The starting design was a 116-residue nanobody (VHH) directed against the HicA protein of Desulfolutivibrio sp. All structures and outcomes here were computed rather than measured, so every effect on binding is a prediction.

Target sequence: MNRKHTRTLGEIFTKPTRASIRFDDAVGLFSALGGTVTQRAGSRVAFILAGKVLVLHRPHPSPVMDKGAVEDMRVFLSLCGINP

Starting design: EVQLVESGGGLVQAGGSLRLFCAASGFTSSGRLVAWLRQAPGKRREWVALILSGGDTDYADSVKDRFTISRDNAKNTVSLQMNSLKPEDTAIYFCARMDDSLKLLWGQGTQVTVSS

Folding the sequences together gives this model.
Amino acid sequence: MNRKHTRTLGEIFTKPTRASIRFDDAVGLFSALGGTVTQRAGSRVAFILAGKVLVLHRPHPSPVMDKGAVEDMRVFLSLCGINP
Amino acid sequence: EVQLVESGGGLVQAGGSLRLFCAASGFTSSGRLVAWLRQAPGKRREWVALILSGGDTDYADSVKDRFTISRDNAKNTVSLQMNSLKPEDTAIYFCARMDDSLKLLWGQGTQVTVSS
């Protein structure tokens, strides 16, 4: 985990929910946590960590996650035992 | 006070069905991602199913095509329809949800016992 990954994790757990978190920064965070991120059909991206799977849609054309996706990822990370 | 209450568990024969319910109270925000987890005797708690804020669902491979998670926003409930039950599905089932303080919570659980 580098400084950028730590910042991204903190942003995911920030209230109120941010609309500025880049999807690819979340991908980098998952990889640094030992997870796997794989492309699926269409815009779907699977985040796999601790034997659990979360599927989100890659935002387009915007590079940032919508607030709902951030909140879903927050819960998923908590289910995997990851907290800031 | 924030509470989650699981219900609908019971004893059922293999091949049977049950529907579990998760009722939430005391939350100020509408439910986002909600998960069903289960814990069998002597085993770690494992995930079963997820329903995302947008309604998309995902399942553990062991229950895929047999279990269906759904949400009723009007009743603020989440349910888990379990079909074609197997003895291996025997466990305490928990629903998990994040509170407004960003803490992951679950209730006391509901026992599902599947006899052969």

Residues are numbered sequentially along each chain, not by an antibody scheme. The nanobody sat across a helix and a neighbouring strand of the target. In CDR1, R32 formed a salt bridge with target E71, L33 met target D72 and V75, and A35 touched target L79. Framework W47 lay against target K52 and hydrogen-bonded to the backbone of target G51. CDR2 reached target L54, D72 and F76, while CDR3 covered target F13, K15, R74, V75, S78 and L79. Each round was built on, and compared with, the best design so far, called the template.

## Round 1: G54K

G54, in the binder's CDR2, had no stable contact with the target. With lysine in its place, the modelled interface improved, and G54K entered the template. K54 formed a salt bridge with D66 in a target loop, suggesting that the long, positive side chain reached an acidic partner inaccessible to glycine.

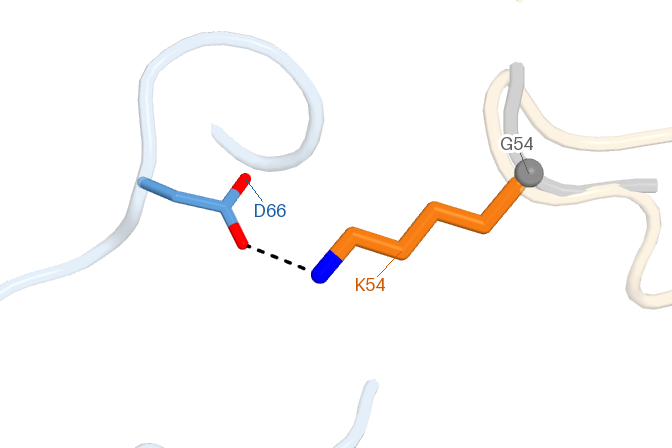
G54K beside target D66, with the old residue in gray, the new one in orange and target residues in blue. Dashes in these pictures mark polar contacts in a single prediction; some don't hold up in repeat predictions, and the text doesn't count them.

## Round 2: D58N

Binder D58, also in CDR2, rested on target V55 and hydrogen-bonded to its backbone. The change to asparagine was predicted to be helpful and was carried forward. N58 made the same contacts. Because the two residues are similar in shape, the gain probably came from removing a negative charge, which is costly to shield from water against a hydrophobic strand.

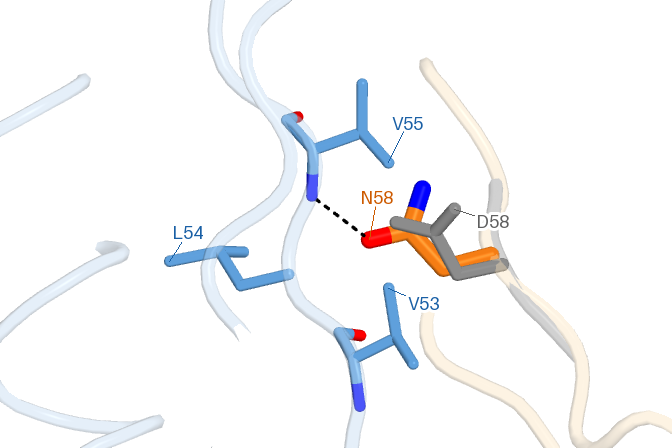
D58N with target V53, L54 and V55.

## Round 3: L52D

Aspartate replaced the CDR2 leucine that lay against target L54 and D72. The variant was superior by the score and became the template, now G54K/D58N/L52D. Binder D52 lost the contact with target L54 and stayed against target D72, putting like charges close together. Binder N58 meanwhile left target V55, giving up its hydrogen bond, and settled on target V53. These contacts did not explain the gain.

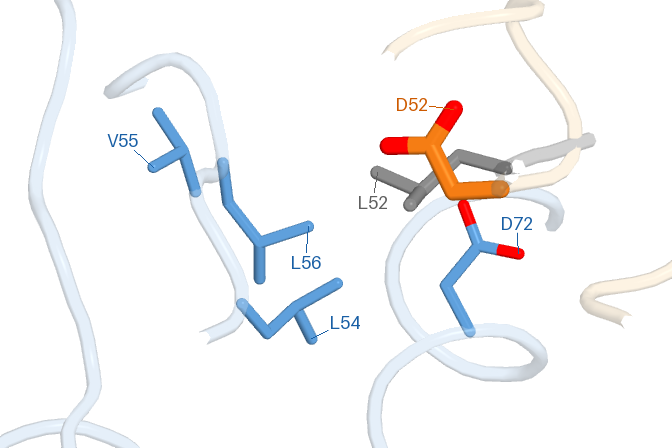
L52D with target L54, V55, L56 and D72.

## Round 4: D52R

This change reversed the charge of binder D52, which sat against the acidic target D72. It scored below the template and was not kept. R52 formed a salt bridge with target D72 and touched target L54 and L56, while binder L33 and N58 gained hydrogen bonds to target D72 and V55, respectively. Arginine's bulk may have carried a cost, but the contacts themselves gave no reason for the decline.

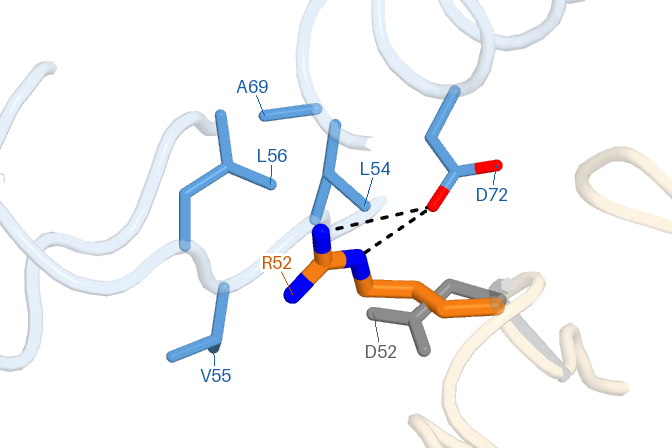
D52R with target L54, V55, L56, A69 and D72.

## Round 5: L104F

In CDR3, L104 rested on S78 and L79 of the target helix. Phenylalanine here was expected to reduce affinity, so leucine stayed. F104 kept target L79 but exchanged S78 for V75. The rigid ring probably fitted this helical surface less well than the branched leucine.

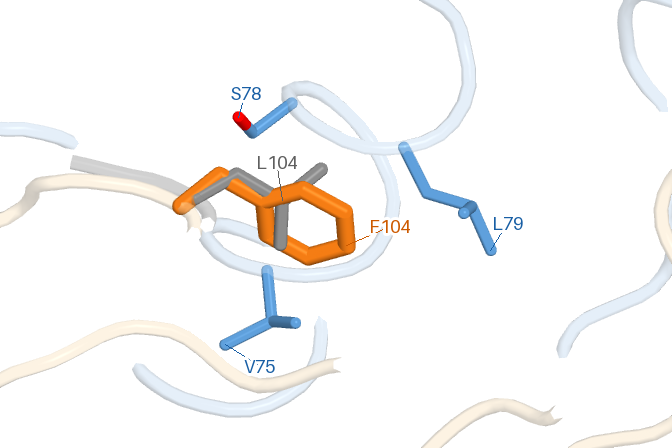
L104F with target V75, S78 and L79.

## Round 6: L50V

Valine shortened binder L50, the CDR2 residue in contact with target F76. The modelled interface deteriorated sharply, and the change was dropped. V50 no longer reached target F76 and only grazed target V53. A hydrogen bond gained between the binder L33 backbone and target D72 apparently could not offset the lost hydrophobic contact.

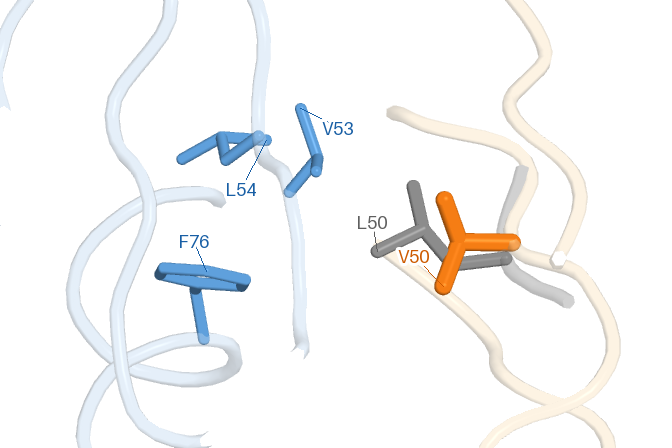
L50V with target V53, L54 and F76.

## Round 7: S53R

Binder S53, in CDR2, hydrogen-bonded to target D72 through both its backbone and its hydroxyl. The arginine variant was far inferior by the score and was set aside. R53 kept the backbone bond, formed salt bridges with target D66 and D72, and lay on target G68 and A69; binder L33 also gained a bond to target D72. However, binder K54 lost its salt bridge and binder D52 its packing on target D72. The large side chain seemed to displace its neighbours' interactions as well as the serine's own.

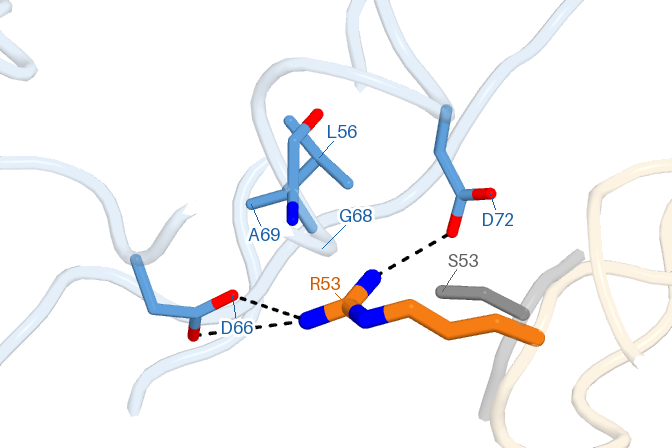
S53R with target L56, D66, G68, A69 and D72.

## Round 8: S53P

Proline was next substituted for the same serine, with its backbone and side-chain bonds to target D72. S53P was predicted to be very harmful and was discarded. The variant could not be placed reliably on the target, so its contacts were unknown. Proline has neither a backbone NH nor a hydroxyl, so it probably removed the hydrogen bonding, and it may also have distorted the loop.

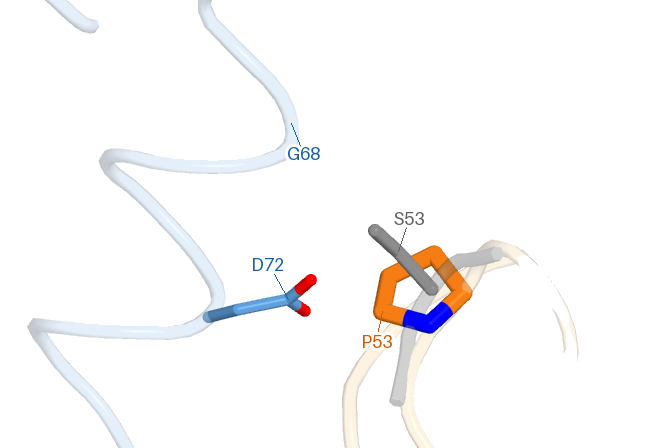
S53P, with the variant laid onto the template's pose, beside target G68 and D72.

## Round 9: L50F

Binder L50, which touched target F76, was enlarged to phenylalanine. This design scored below the template, which was retained. F50 contacted target K52, V53, F76 and L79, and binder L33 gained a bond to target D72, but binder A35 lost its contact with target L79. The ring may have crowded a space that valine had underfilled.

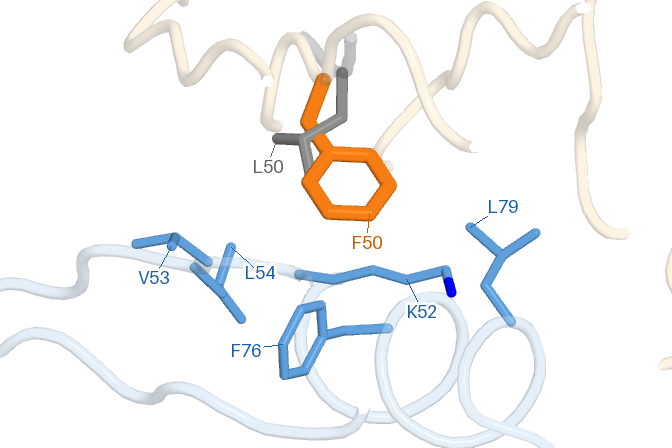
L50F with target K52, V53, L54, F76 and L79.

## Round 10: N58D

Binder N58, now resting on target V53, was returned to the original aspartate. The reversal was expected to reduce affinity substantially and was not adopted. D58 still lay on target V53, again pointing to charge as the likely cause. The effect was larger than in round 2, possibly because CDR2 now carried another acid at position 52.

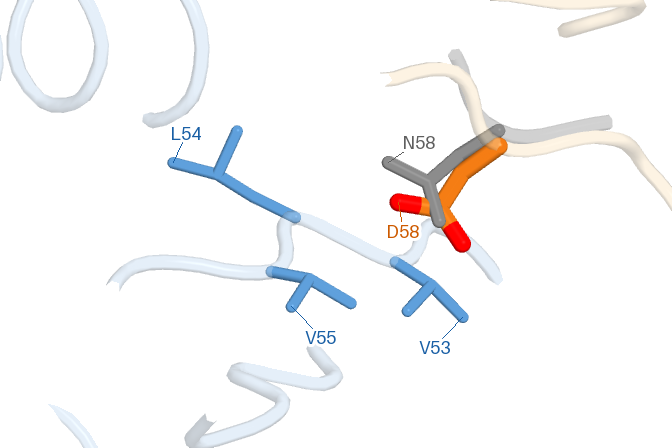
N58D with target V53, L54 and V55.

## Round 11: N58S

The smaller serine then replaced binder N58 at its contact with target V53. The change was predicted to be harmless but offered no clear gain, so N58 remained. S58 touched target V53 and hydrogen-bonded to its backbone, while binder L33 and D56 gained bonds to target D72 and H57, respectively. Neutrality seemed to matter more here than the particular hydrogen bonds.

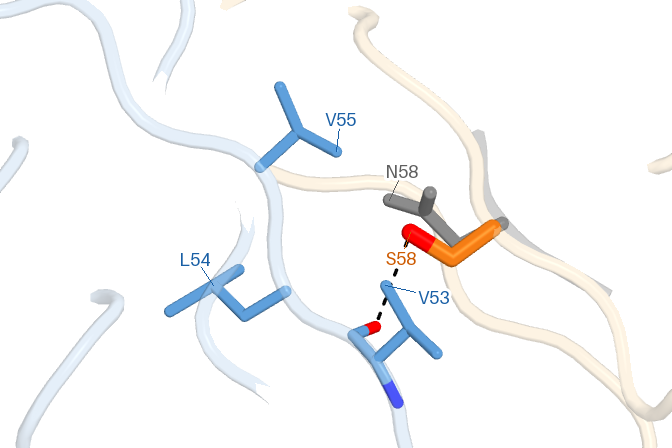
N58S with target V53, L54 and V55.

## Round 12: L102K

L102, in CDR3, nestled among target F13, K15 and R74. With lysine there, the modelled interface deteriorated, and the template stood. K102 hydrogen-bonded to the backbone of target F13 and still touched target K15, but no longer packed against F13 or R74. A positive charge probably suited this basic patch poorly, whereas leucine could use the aromatic ring and the nonpolar stems of the basic side chains.

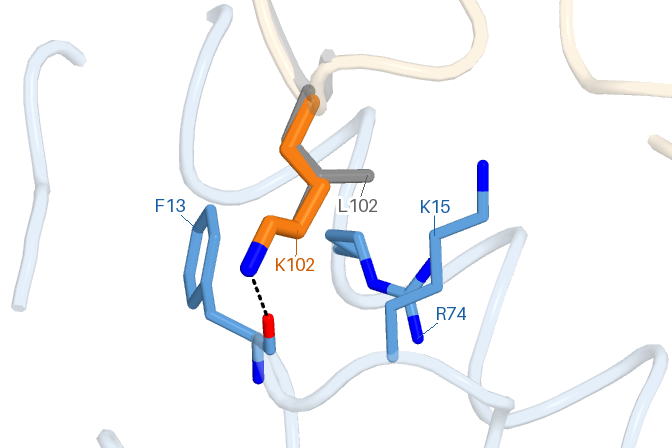
L102K with target F13, K15 and R74.

## Round 13: L102F

Phenylalanine was also tried in place of binder L102, against target F13, K15 and R74. It scored about level with the template and was not carried forward. F102 preserved those contacts and added target T14. The site appeared to accept a larger hydrophobic group without rewarding it.

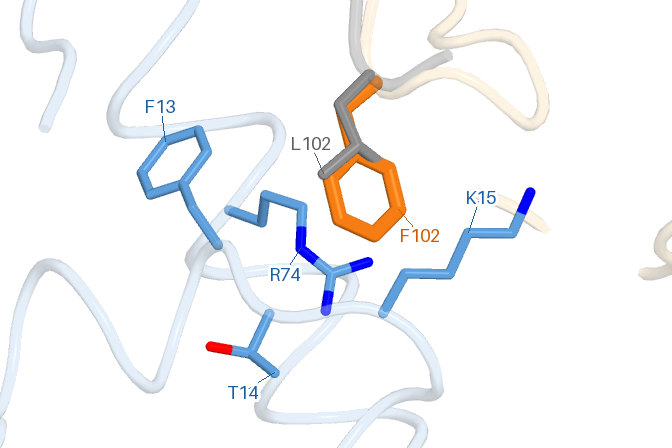
L102F with target F13, T14, K15 and R74.

## Round 14: D52H

Histidine replaced binder D52, the acid lying against target D72. The variant scored far below the template, and aspartate was kept. H52 lost the contact with target D72 and hydrogen-bonded to the backbone of target V55, while binder L33 and N58 gained the same bonds as in round 4. Leucine, arginine and histidine had all trailed the smaller aspartate, hinting at a size preference, although the contacts did not establish one.

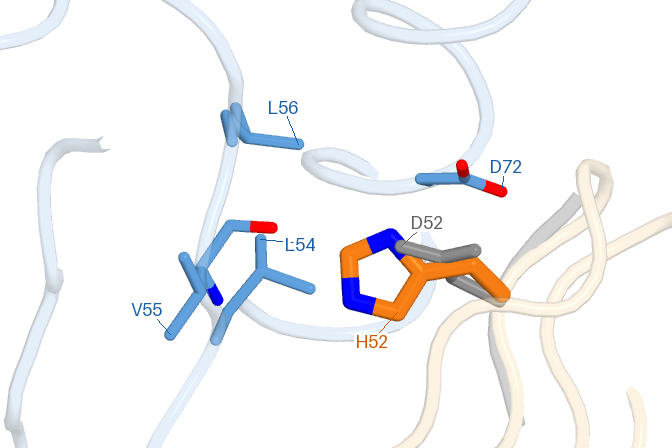
D52H with target L54, V55, L56 and D72.

## Round 15: L104V

Binder L104, lying on target S78 and L79, was shortened to valine. The result was inferior by the score and was not retained. V104 made only marginal contact with those residues, so it was probably too short to cover the helix.

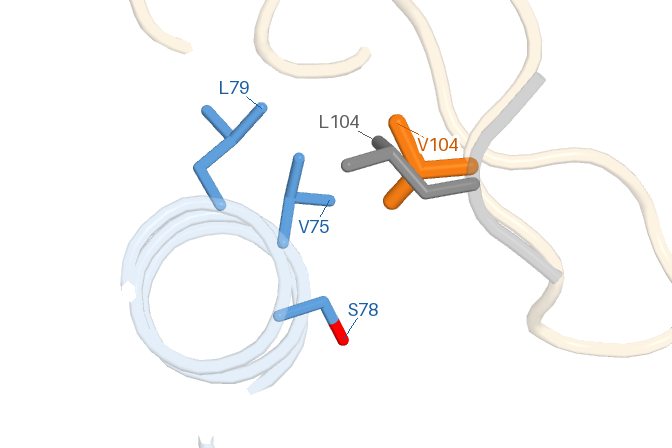
L104V with target V75, S78 and L79.

## Round 16: L104S

A small, polar serine replaced the same leucine over target S78 and L79. L104S was predicted to be strongly harmful, leaving the template unchanged. No dependable binding arrangement emerged from the modelling. Together with the valine result, this suggested that hydrophobic contact here helped to anchor CDR3.

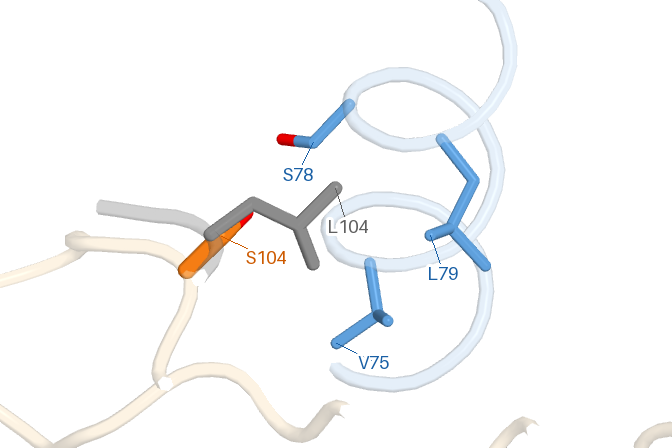
L104S with target V75, S78 and L79.

## Final design and target preferences

The best design was G54K/D58N/L52D, the template since round 3. It scored far above the starting design, and its interface was predicted with confidence.

Final sequence: EVQLVESGGGLVQAGGSLRLFCAASGFTSSGRLVAWLRQAPGKRREWVALIDSKGDTNYADSVKDRFTISRDNAKNTVSLQMNSLKPEDTAIYFCARMDDSLKLLWGQGTQVTVSS

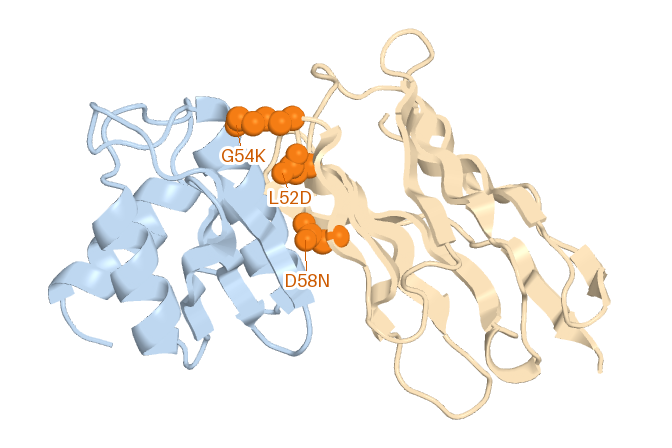
The whole final complex, with the target in pale blue, the binder in pale orange and the side chains that differ from the start as orange spheres.

The predictions favored leucine at binder positions 50 and 104, against target F76 and target S78 and L79, respectively; both smaller and aromatic replacements fared worse. Position 102 accepted leucine or phenylalanine among target F13, K15 and R74. Binder R32, L33, A35, W47, M98 and D100 also contributed contacts but were never varied.

In CDR2, the predictions favored serine at 53 to hydrogen-bond with target D72, lysine at 54 to pair with target D66, and a small, neutral, polar residue at 58 against the target strand. Aspartate was preferred at 52 despite the like charge nearby, for reasons that remained unclear. The models argued against arginine or histidine at 52, arginine or proline at 53, aspartate at 58 and lysine at 102. Extra salt bridges or hydrogen bonds did not by themselves improve predicted binding, and side-chain fit appeared to matter more.